The starting design is an 89-residue minibinder that lies against an IclR family transcriptional regulator from Paenibacillaceae, mainly through its fourth helix.

Target: MDRKYWVPALERADMILTAIARKPGEYKMTDLCEATAINKSSMFSLLRTMEALNWVSKDEKEAYALGAGMAYLNSVFIESHKQNYNLVEQFLQASIESVKSIGETFQLSVLDRNEIIYLAKQEGPSLVKLESSPGMRFPAHATAMGKMLLALLPLEELEKQYPDKILSPVTSHTVTDWKEFMVKMAEIRSNGYAVDDEEIIQGICCVAAPITDSSGRAVAAVSTSMMRHAYLDKQDAALQEVKRLGKSLSLA

Starting binder: DDDDILAFVASLLLALLRGSGGGSSSSRYIDYFLEMFKDAGISIEEFEKLVARAIEKHPDLFGDLSDSELEDLKYFASAQYENYREMNQ

Predicted complex (target, then binder):
């Protein structure tokens, strides 16, 4: 990442917010210094600014919690993304039977630029837990859901997400050549599904299908993820189920 | 020595079972162990034997896993080490 335009104070504020969010009402200023490795003078300035912005609040014991400014920003975010909230609820209800049928984890995500954001998952009986908590971001080009959503973008919009045509490797299986990637995008668009064969995590395979609105635009994607050997056994059934689930969550 | 190495392998296996919580930060913890084995010159084949031995030596940690779950854990651990070596050559 080019750090030329990086603003260190914003990075430090993010670290402070993250620490407070994990243990609200437990950290005093000195505890935050220890947790973040930020010196006392910088921490003092950051916390006073963040308090003035209502990003954090301090109780009578001098311990910090998230402030009302965060609640306001969250409420605006929820209101502007109301469609995603309803979709999450529908996904969680519908995917119960999907997990029973396939025996593997199902996931829901949306595209934001060149990353996916996980919105929800229905956990299968997997021994190894795949981290896909709500709000987590992953490179879209290396995920089945991300590739599915990218493939359904208009070409001009797709190219805007990768202005330098750089596809960072995550595993040795990640597609990193732009020309090869564009061939894959055409195939995925034609087939109506995408596969991640060890591209985000070696040993893991995923298959994804889109959720579309009434205009046919992809608004989200669903996937199922499993160990590669399970995928080789289940791939036809897994594909049919993600397509069925995606269609059931789509608008006509 | 051997006991120390097997303890490190057991710690890696436990980390994989608990999942890569927090994305890149959990990945960094797992990568620490994988880097140690790579720096020690442990081949994929040697690593697989160490995994099998670590599971056998720690029935208190792994004894409740079924045979198929143990095979999945072994396979997944080897896949992570193989990927780490390939990405950090």
């Amino acid at each position: 990442m080019d750090r030329k335009y990086w603003v260190p104070a914003l990075e430090r504020a993010d670290m402070i917010l993250t620490a407070i969010a994990r243990k609200p009402g437990e950290y005093k200023m000195t505890d935050l210094c220890e947790a973040t490795a930020i010196n006392k003078s910088s921490m003092f300035s950051l916390l006073r600014t963040m308090e003035a912005l209502n990003w954090v609040s301090k109780d009578e014991k001098e311990a910090y919690a998230l402030g009302a400014g965060m609640a306001y920003l969250n409420s605006v975010f929820i209101e502007s993304h109301k469609q995603n909230y309803n979709l999450v609820e529908q996904f969680l209800q519908a995917s119960i039977e999907s997990v029973k049928s396939i025996g593997e984890t199902f996931q829901l995500s949306v595209l934001d630029r060149n990353e996916i954001i996980y919105l929800a998952k229905q956990e299968g009986p997997s021994l190894v837990k795949l981290e896909s908590s709500p709000g987590m971001r992953f490179p879209a080009h290396a995920t089945a859901m991300g590739k599915m959503l990218l493939a359904l973008l208009p070409l001009e919009e797709l190219e805007k997400q990768y202005p330098d045509k750089i596809l960072s490797p995550v595993t040795s299986h990640t597609v990193t050549d732009w020309k090869e990637f564009m061939v894959k995008m055409a195939e995925i668009r034609s087939n109506g599904y995408a596969v991640d064969d060890e591209e985000i995590i070696q040993g893991i395979c995923c298959v994804a299908a889109p959720i579309t609105d009434s205009s046919g635009r992809a608004v989200a994607a669903v996937s199922t993820s499993m160990m590669r050997h399970a995928y080789l056994d289940k791939q036809d059934a897994a594909l049919q189920e993600v397509k069925r689930l995606g269609k059931s969550l789509s608008l006509a | 020595d051997d006991d120390d190495i097997l303890a490190f392998v057991a710690s890696l296996l436990l980390a994989l079972l608990r999942g890569s919580g927090g994305g890149s930060s959990s990945s960094r913890y797992i990568d620490y162990f994988l880097e140690m084995f790579k720096d020690a010159g442990i081949s994929i084949e040697e690593f697989e034997k160490l995994v099998a031995r670590a599971i056998e030596k720690h029935p208190d940690l792994f004894g409740d896993l079924s045979d198929s779950e143990l095979e999945d854990l072994k396979y997944f651990a080897s896949a992570q080490y193989e990927n780490y070596r390939e990405m950090n050559q």

Along that helix, binder Phe76 sits among target Val128, Ile201, Ile204 and Met227, while Asp72, Gln80, Asn83 and Glu86 make hydrogen bonds and Met87 rests on a target loop. Binder Leu17, Leu65 and Glu69 gather around target Leu127. All structures and outcomes here are a model's predictions, plausible but untested by experiment. Each variant is built on the current lead, initially this design, and compared with it.

## Positions 17, 19 and 87

Binder Leu17 contacts target Leu127, Gly19 grazes Lys129, and Met87 rests on Pro169 and Thr171. Is the binder improved by L17Y, G19Q and M87T?

It appears not; predicted binding worsens sharply. No reliable pose emerges. Threonine may be too short to replace methionine, but the substitutions cannot be judged separately.

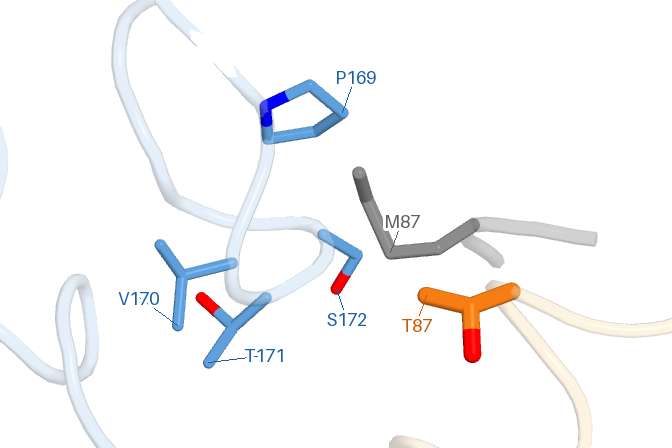
M87T near target Pro169 and Thr171, with the old side chain gray, the new one orange and target residues blue. Dashes in these pictures mark polar contacts in a single prediction; the text follows the consensus of the predictions, so the two can differ.

## Positions 17, 72 and 87

Binder Asp72 lies against target Met227 and hydrogen-bonds to His229, while Leu17 and Met87 sit as before. What is the expected effect of L17V, D72E and M87Q?

Binding is expected to diminish greatly, and the model cannot place the binder with confidence. Glutamate keeps the charge, but its extra length might misalign the hydrogen bond.

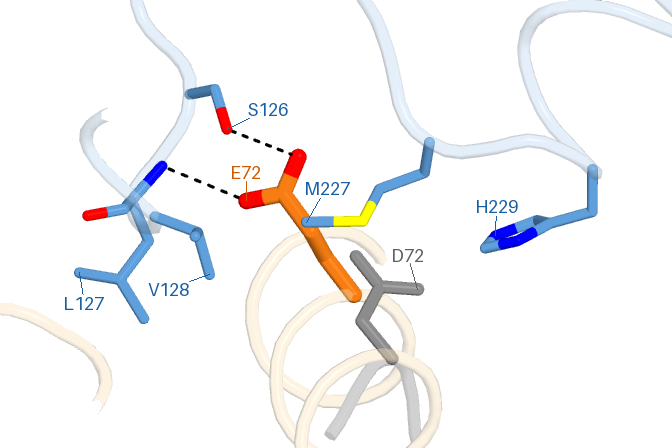
D72E near target Met227 and His229.

## Positions 20, 76, 82 and 83

Binder Ser20 skims target Lys129 and Glu131, Phe76 fills its hydrophobic patch, and Glu82 brushes Gln202. Asn83 contacts Thr171 and Gln202 and hydrogen-bonds to the Ser172 backbone. Is binding gained or reduced with S20F, F76L, E82L and N83K?

Much reduced, by prediction, with no dependable pose. Losing either the aromatic ring or the asparagine's hydrogen bond could contribute.

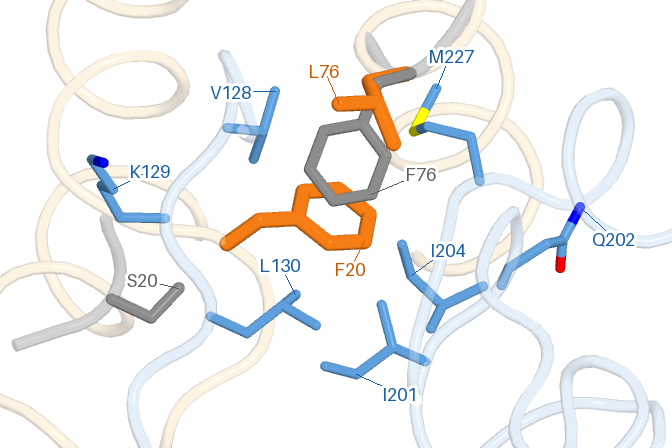
F76L and S20F, laid onto the earlier pose, near target Val128, Lys129, Ile201 and Ile204.

## Positions 69, 75, 79 and 83

Binder Glu69 meets target Leu127, Tyr75 covers Gly203 and Met227, and Ala79 and Asn83 both touch Gln202. What do E69A, Y75R, A79I and N83Q do to affinity?

They lower predicted affinity steeply and leave the pose uncertain. A branched isoleucine may crowd the space that alanine occupies, though it is only one suspect.

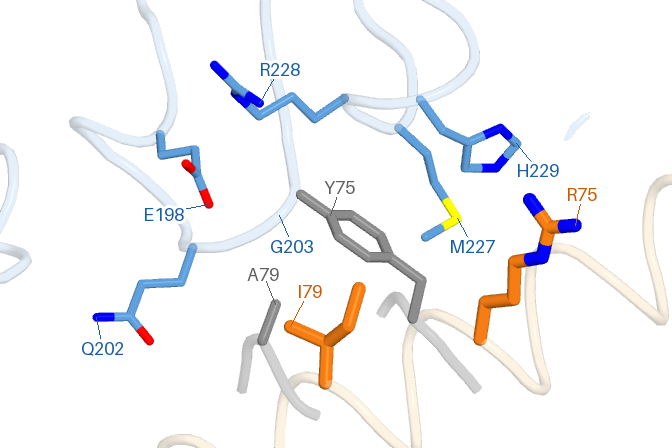
Y75R and A79I near target Gln202, Gly203 and Met227.

## Positions 22, 76 and 86

Binder Gly22 hardly reaches target Met136, Phe76 occupies its patch, and Glu86 hydrogen-bonds to Ser172. Are G22M, F76L and E86M likely to improve, impair or maintain binding?

They likely impair it severely, and no credible pose is found. F76L recurs in a weak variant, which casts suspicion on it without isolating it.

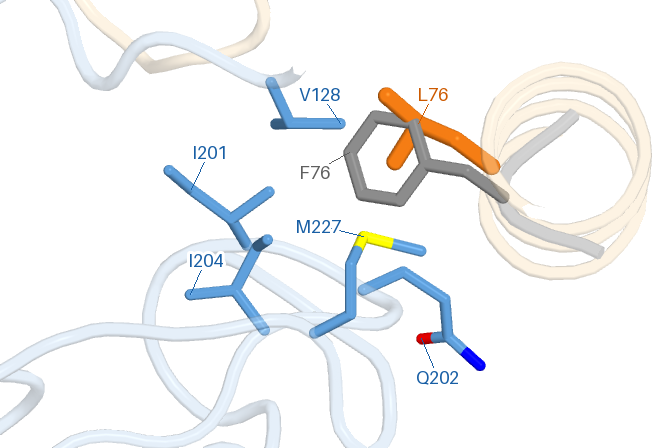
F76L near target Val128, Ile201, Ile204 and Met227.

## Position 22

Binder Gly22 lies in a glycine-rich loop, only just touching target Met136. Is the binder improved by G22P?

It appears so: predicted binding improves, and this becomes the current lead. Pro22 nestles against target Phe138, Val170 and Ile200. Binder Ser24 and the Ser25 backbone engage target Glu131, while Tyr75 leaves Gly203. Proline probably supplies nonpolar surface while stiffening the loop.

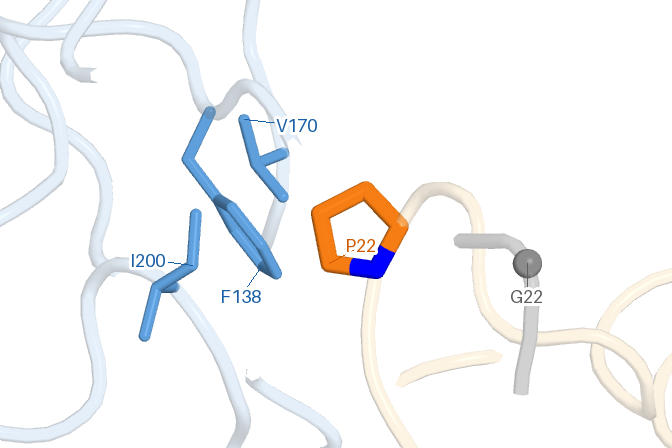
G22P near target Phe138, Val170 and Ile200, with the old binder laid onto the new pose.

## Positions 72, 79 and 82

Binder Asp72 hydrogen-bonds to target His229, Ala79 sits against Gln202, and Glu82 grazes that same glutamine. What effect is expected from D72Q, A79R and E82D?

A large loss of binding is expected, with no trustworthy pose. Positions 72 and 79 may both need short side chains, although neither is changed alone.

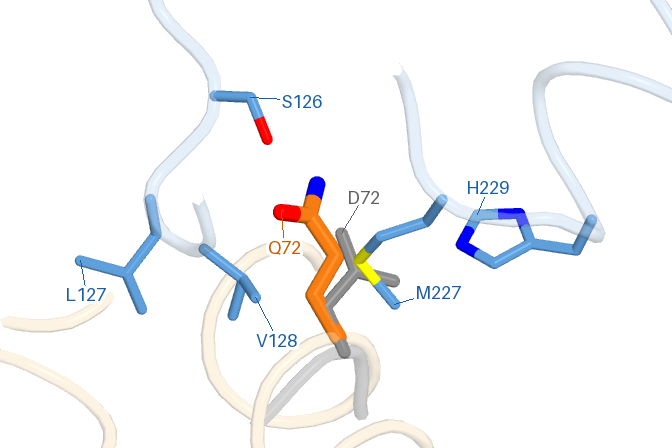
D72Q near target Met227 and His229.

## Positions 65, 76, 82 and 83

Binder Leu65 contacts target Leu127, Phe76 holds its patch, Glu82 skims Gln202, and Asn83 bonds to the Ser172 backbone. Is binding gained or reduced with L65M, F76M, E82V and N83G?

Predicted binding is greatly reduced, though a pose survives. Met65 scarcely reaches Leu127, Met76 trades Ile201 for Gly203, and Val82 remains marginal. Gly83 gives up the hydrogen bond and most of its packing. Binder Tyr75 gains target His229, but Pro22 loses Val170. The thinner interface plausibly explains the drop.

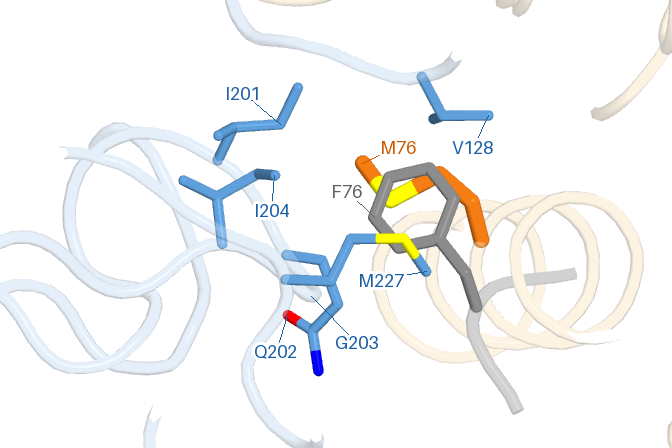
F76M near target Val128, Ile201, Gly203 and Ile204.

## Position 87

In the current lead, binder Met87 lies across target Pro169, Thr171 and Ser172. What does M87N do to affinity?

It lowers predicted affinity drastically, and the pose becomes unreliable. This lone substitution suggests that the target loop needs a long, nonpolar partner, consistent with the earlier threonine and glutamine variants.

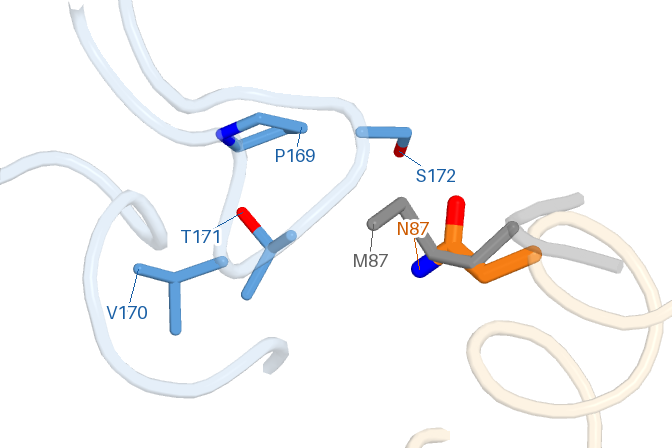
M87N near target Pro169, Thr171 and Ser172.

## Positions 17, 25, 65 and 76

Binder Leu17 and Leu65 flank target Leu127, the Ser25 backbone bonds to Glu131, and Phe76 sits in its patch. Would L17I, S25L, L65Y and F76N improve, impair or maintain binding?

They likely impair it heavily; no convincing pose remains. A small, polar asparagine amid hydrophobic residues is a plausible cause, though not an isolated one.

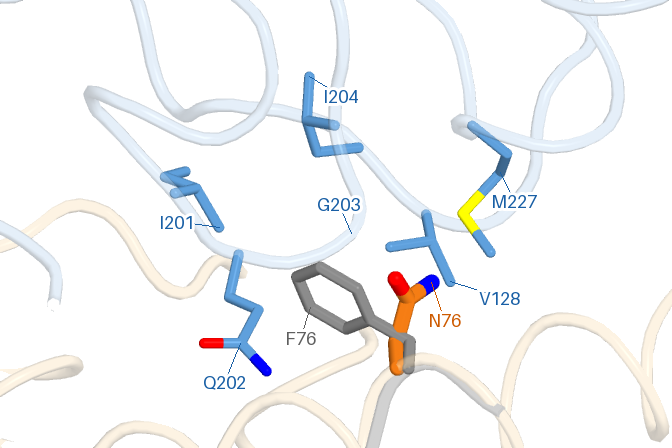
F76N, laid onto the earlier pose, near target Val128, Ile201 and Ile204.

## Positions 18, 20, 61 and 86

Binder Arg18 and Leu61 have no lasting target contacts. Ser20 now pairs backbone to backbone with target Lys129 and Glu131, and Glu86 hydrogen-bonds to Ser172. Is the binder improved by R18Q, S20V, L61K and E86D?

It appears so in the model, and all four carry forward. Val20 keeps the backbone pairing and adds packing on target Ile201. Gln18 and Lys61 stay uninvolved, and Asp86 only brushes Ser172. Binder Asp72 gains packing on target His229, while Pro22 loses Val170 and Ser25 its hydrogen bond. Valine suits strand-like pairing and may help, but the credit belongs to the set.

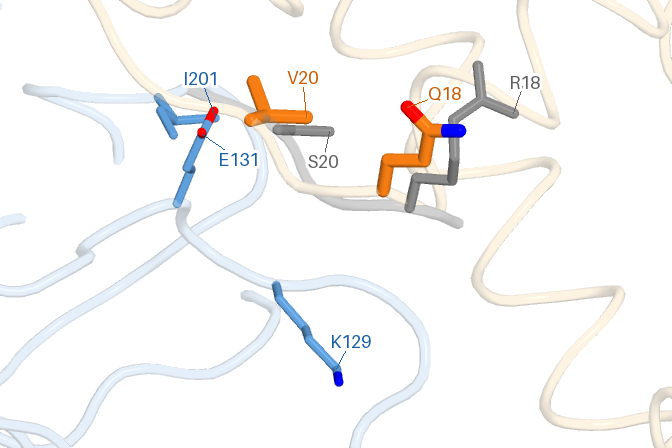
S20V and R18Q near target Lys129, Glu131 and Ile201.

## Positions 17, 26 and 75

Binder Leu17 touches target Leu127, Ser26 has no consistent partner, and Tyr75 rests on Met227. What is the expected effect of L17I, S26R and Y75E?

They are expected to enhance binding, and the variant becomes the current lead. Ile17 and Glu75 keep those contacts. Arg26 forms a salt bridge with target Glu131, which may outweigh repulsion from nearby target Arg22, though its share is unknown. Binder Pro22 regains target Val170, and Asp72 loses its packing on His229.

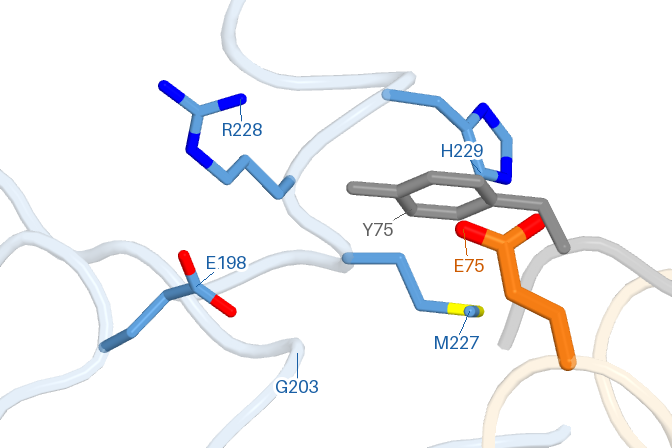
Y75E near target Met227, Arg228 and His229.

## Position 76

Binder Phe76 now packs against target Val128, Ile201 and Ile204. Is binding gained or reduced with F76Y?

Reduced, the model predicts. Tyr76 touches the same residues, so contacts alone do not explain it. Its hydroxyl may be costly to bury in this nonpolar patch.

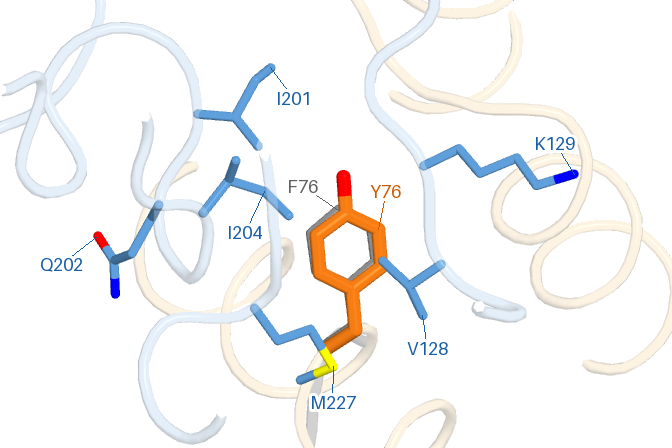
F76Y near target Val128, Ile201 and Ile204.

## Position 17

Binder Ile17 leans on target Leu127. What does I17M do to affinity?

Nothing meaningful; predicted affinity holds steady, and Ile17 stays. Methionine keeps the contact, suggesting some latitude in hydrophobic shape here.

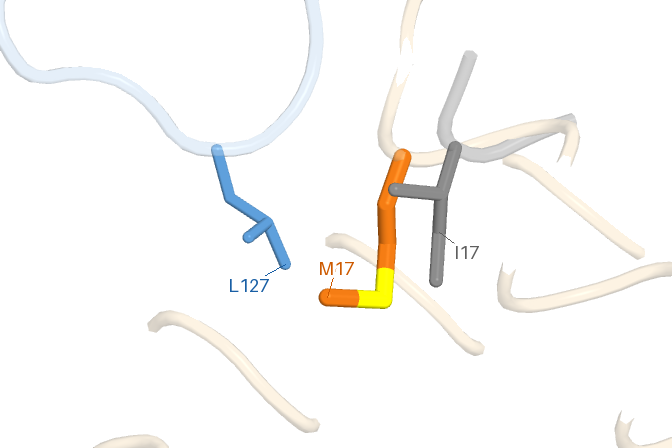
I17M beside target Leu127.

## Position 25

Binder Ser25 now only grazes target Asp14 and Met15. Is S25P likely to improve, impair or maintain binding?

It likely maintains binding, and the lead is unchanged. Pro25 makes no persistent contact, so the serine's light touch probably contributes little.

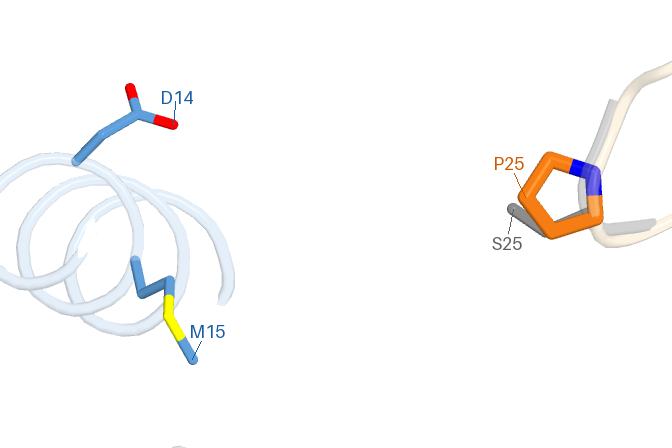
S25P near target Asp14 and Met15.

## Position 80

Binder Gln80 hydrogen-bonds to the backbone of target Gln202. Is the binder improved by Q80L?

It appears not; predicted binding worsens dramatically, and no reliable pose is found. Leucine's side chain cannot hydrogen-bond, and probably leaves a polar backbone group without a partner.

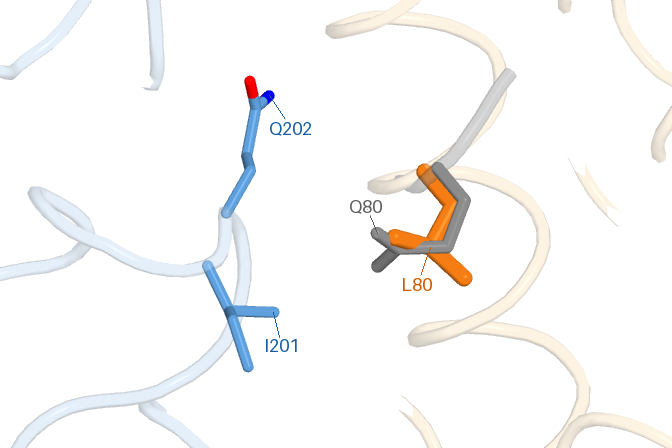
Q80L near target Ile201 and Gln202.

## Position 69

Binder Glu69 lies against target Leu127. What is the expected effect of E69Q?

Essentially no effect on binding is expected, so Glu69 stays. Glutamine preserves the contact, which presumably depends more on the side chain's carbons than on its charge.

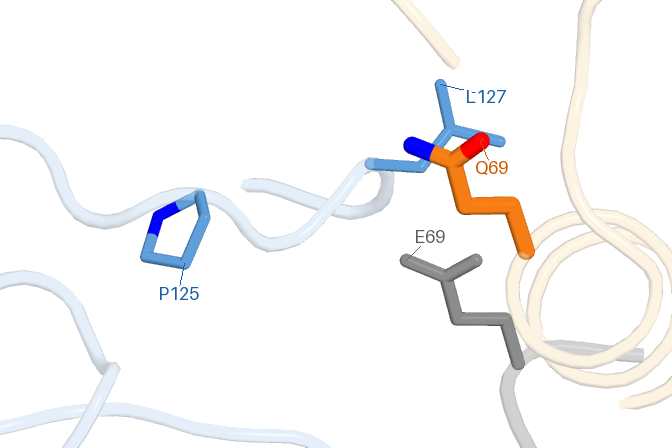
E69Q near target Pro125 and Leu127.

## The resulting design

The best design carries L17I, R18Q, S20V, G22P, S26R, L61K, Y75E and E86D. It has a confidently modelled interface and is predicted to bind far better than the start.

Final binder: DDDDILAFVASLLLALIQGVGPGSSRSRYIDYFLEMFKDAGISIEEFEKLVARAIEKHPDKFGDLSDSELEDLKEFASAQYENYRDMNQ

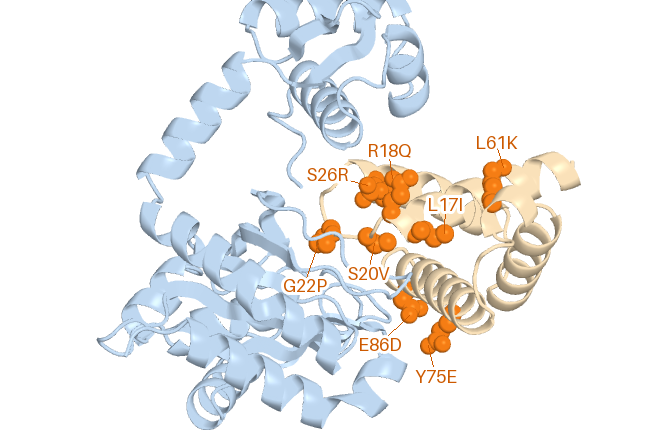
The final complex, with the target pale blue, the binder pale orange and side chains that differ from the start as orange spheres.

## What the target wants

On the binder's fourth helix, the predictions favor phenylalanine at 76 against target Val128, Ile201 and Ile204, glutamine at 80 bonded to the Gln202 backbone, and methionine at 87 across Pro169, Thr171 and Ser172. Single substitutions argue against a ring hydroxyl at 76, a nonpolar residue at 80 and a short polar one at 87. Binder Asp72, Ala79 and Asn83 also seem worth keeping, though they are only changed alongside others.

In the binder's loop, the predictions favor proline at 22 against target Phe138, Val170 and Ile200. Less certainly, they favor valine at 20 beside Ile201 and, just past the loop, arginine at 26 facing Glu131. Binder Ser24 also hydrogen-bonds to Glu131, and Arg28 forms a salt bridge with target Glu11.

Target Leu127 is surrounded by binder positions 17, 65, 69 and 73, where carbon-rich packing appears to suit it. The predictions leave room for isoleucine or methionine at 17, glutamate or glutamine at 69, and serine or proline at the peripheral position 25.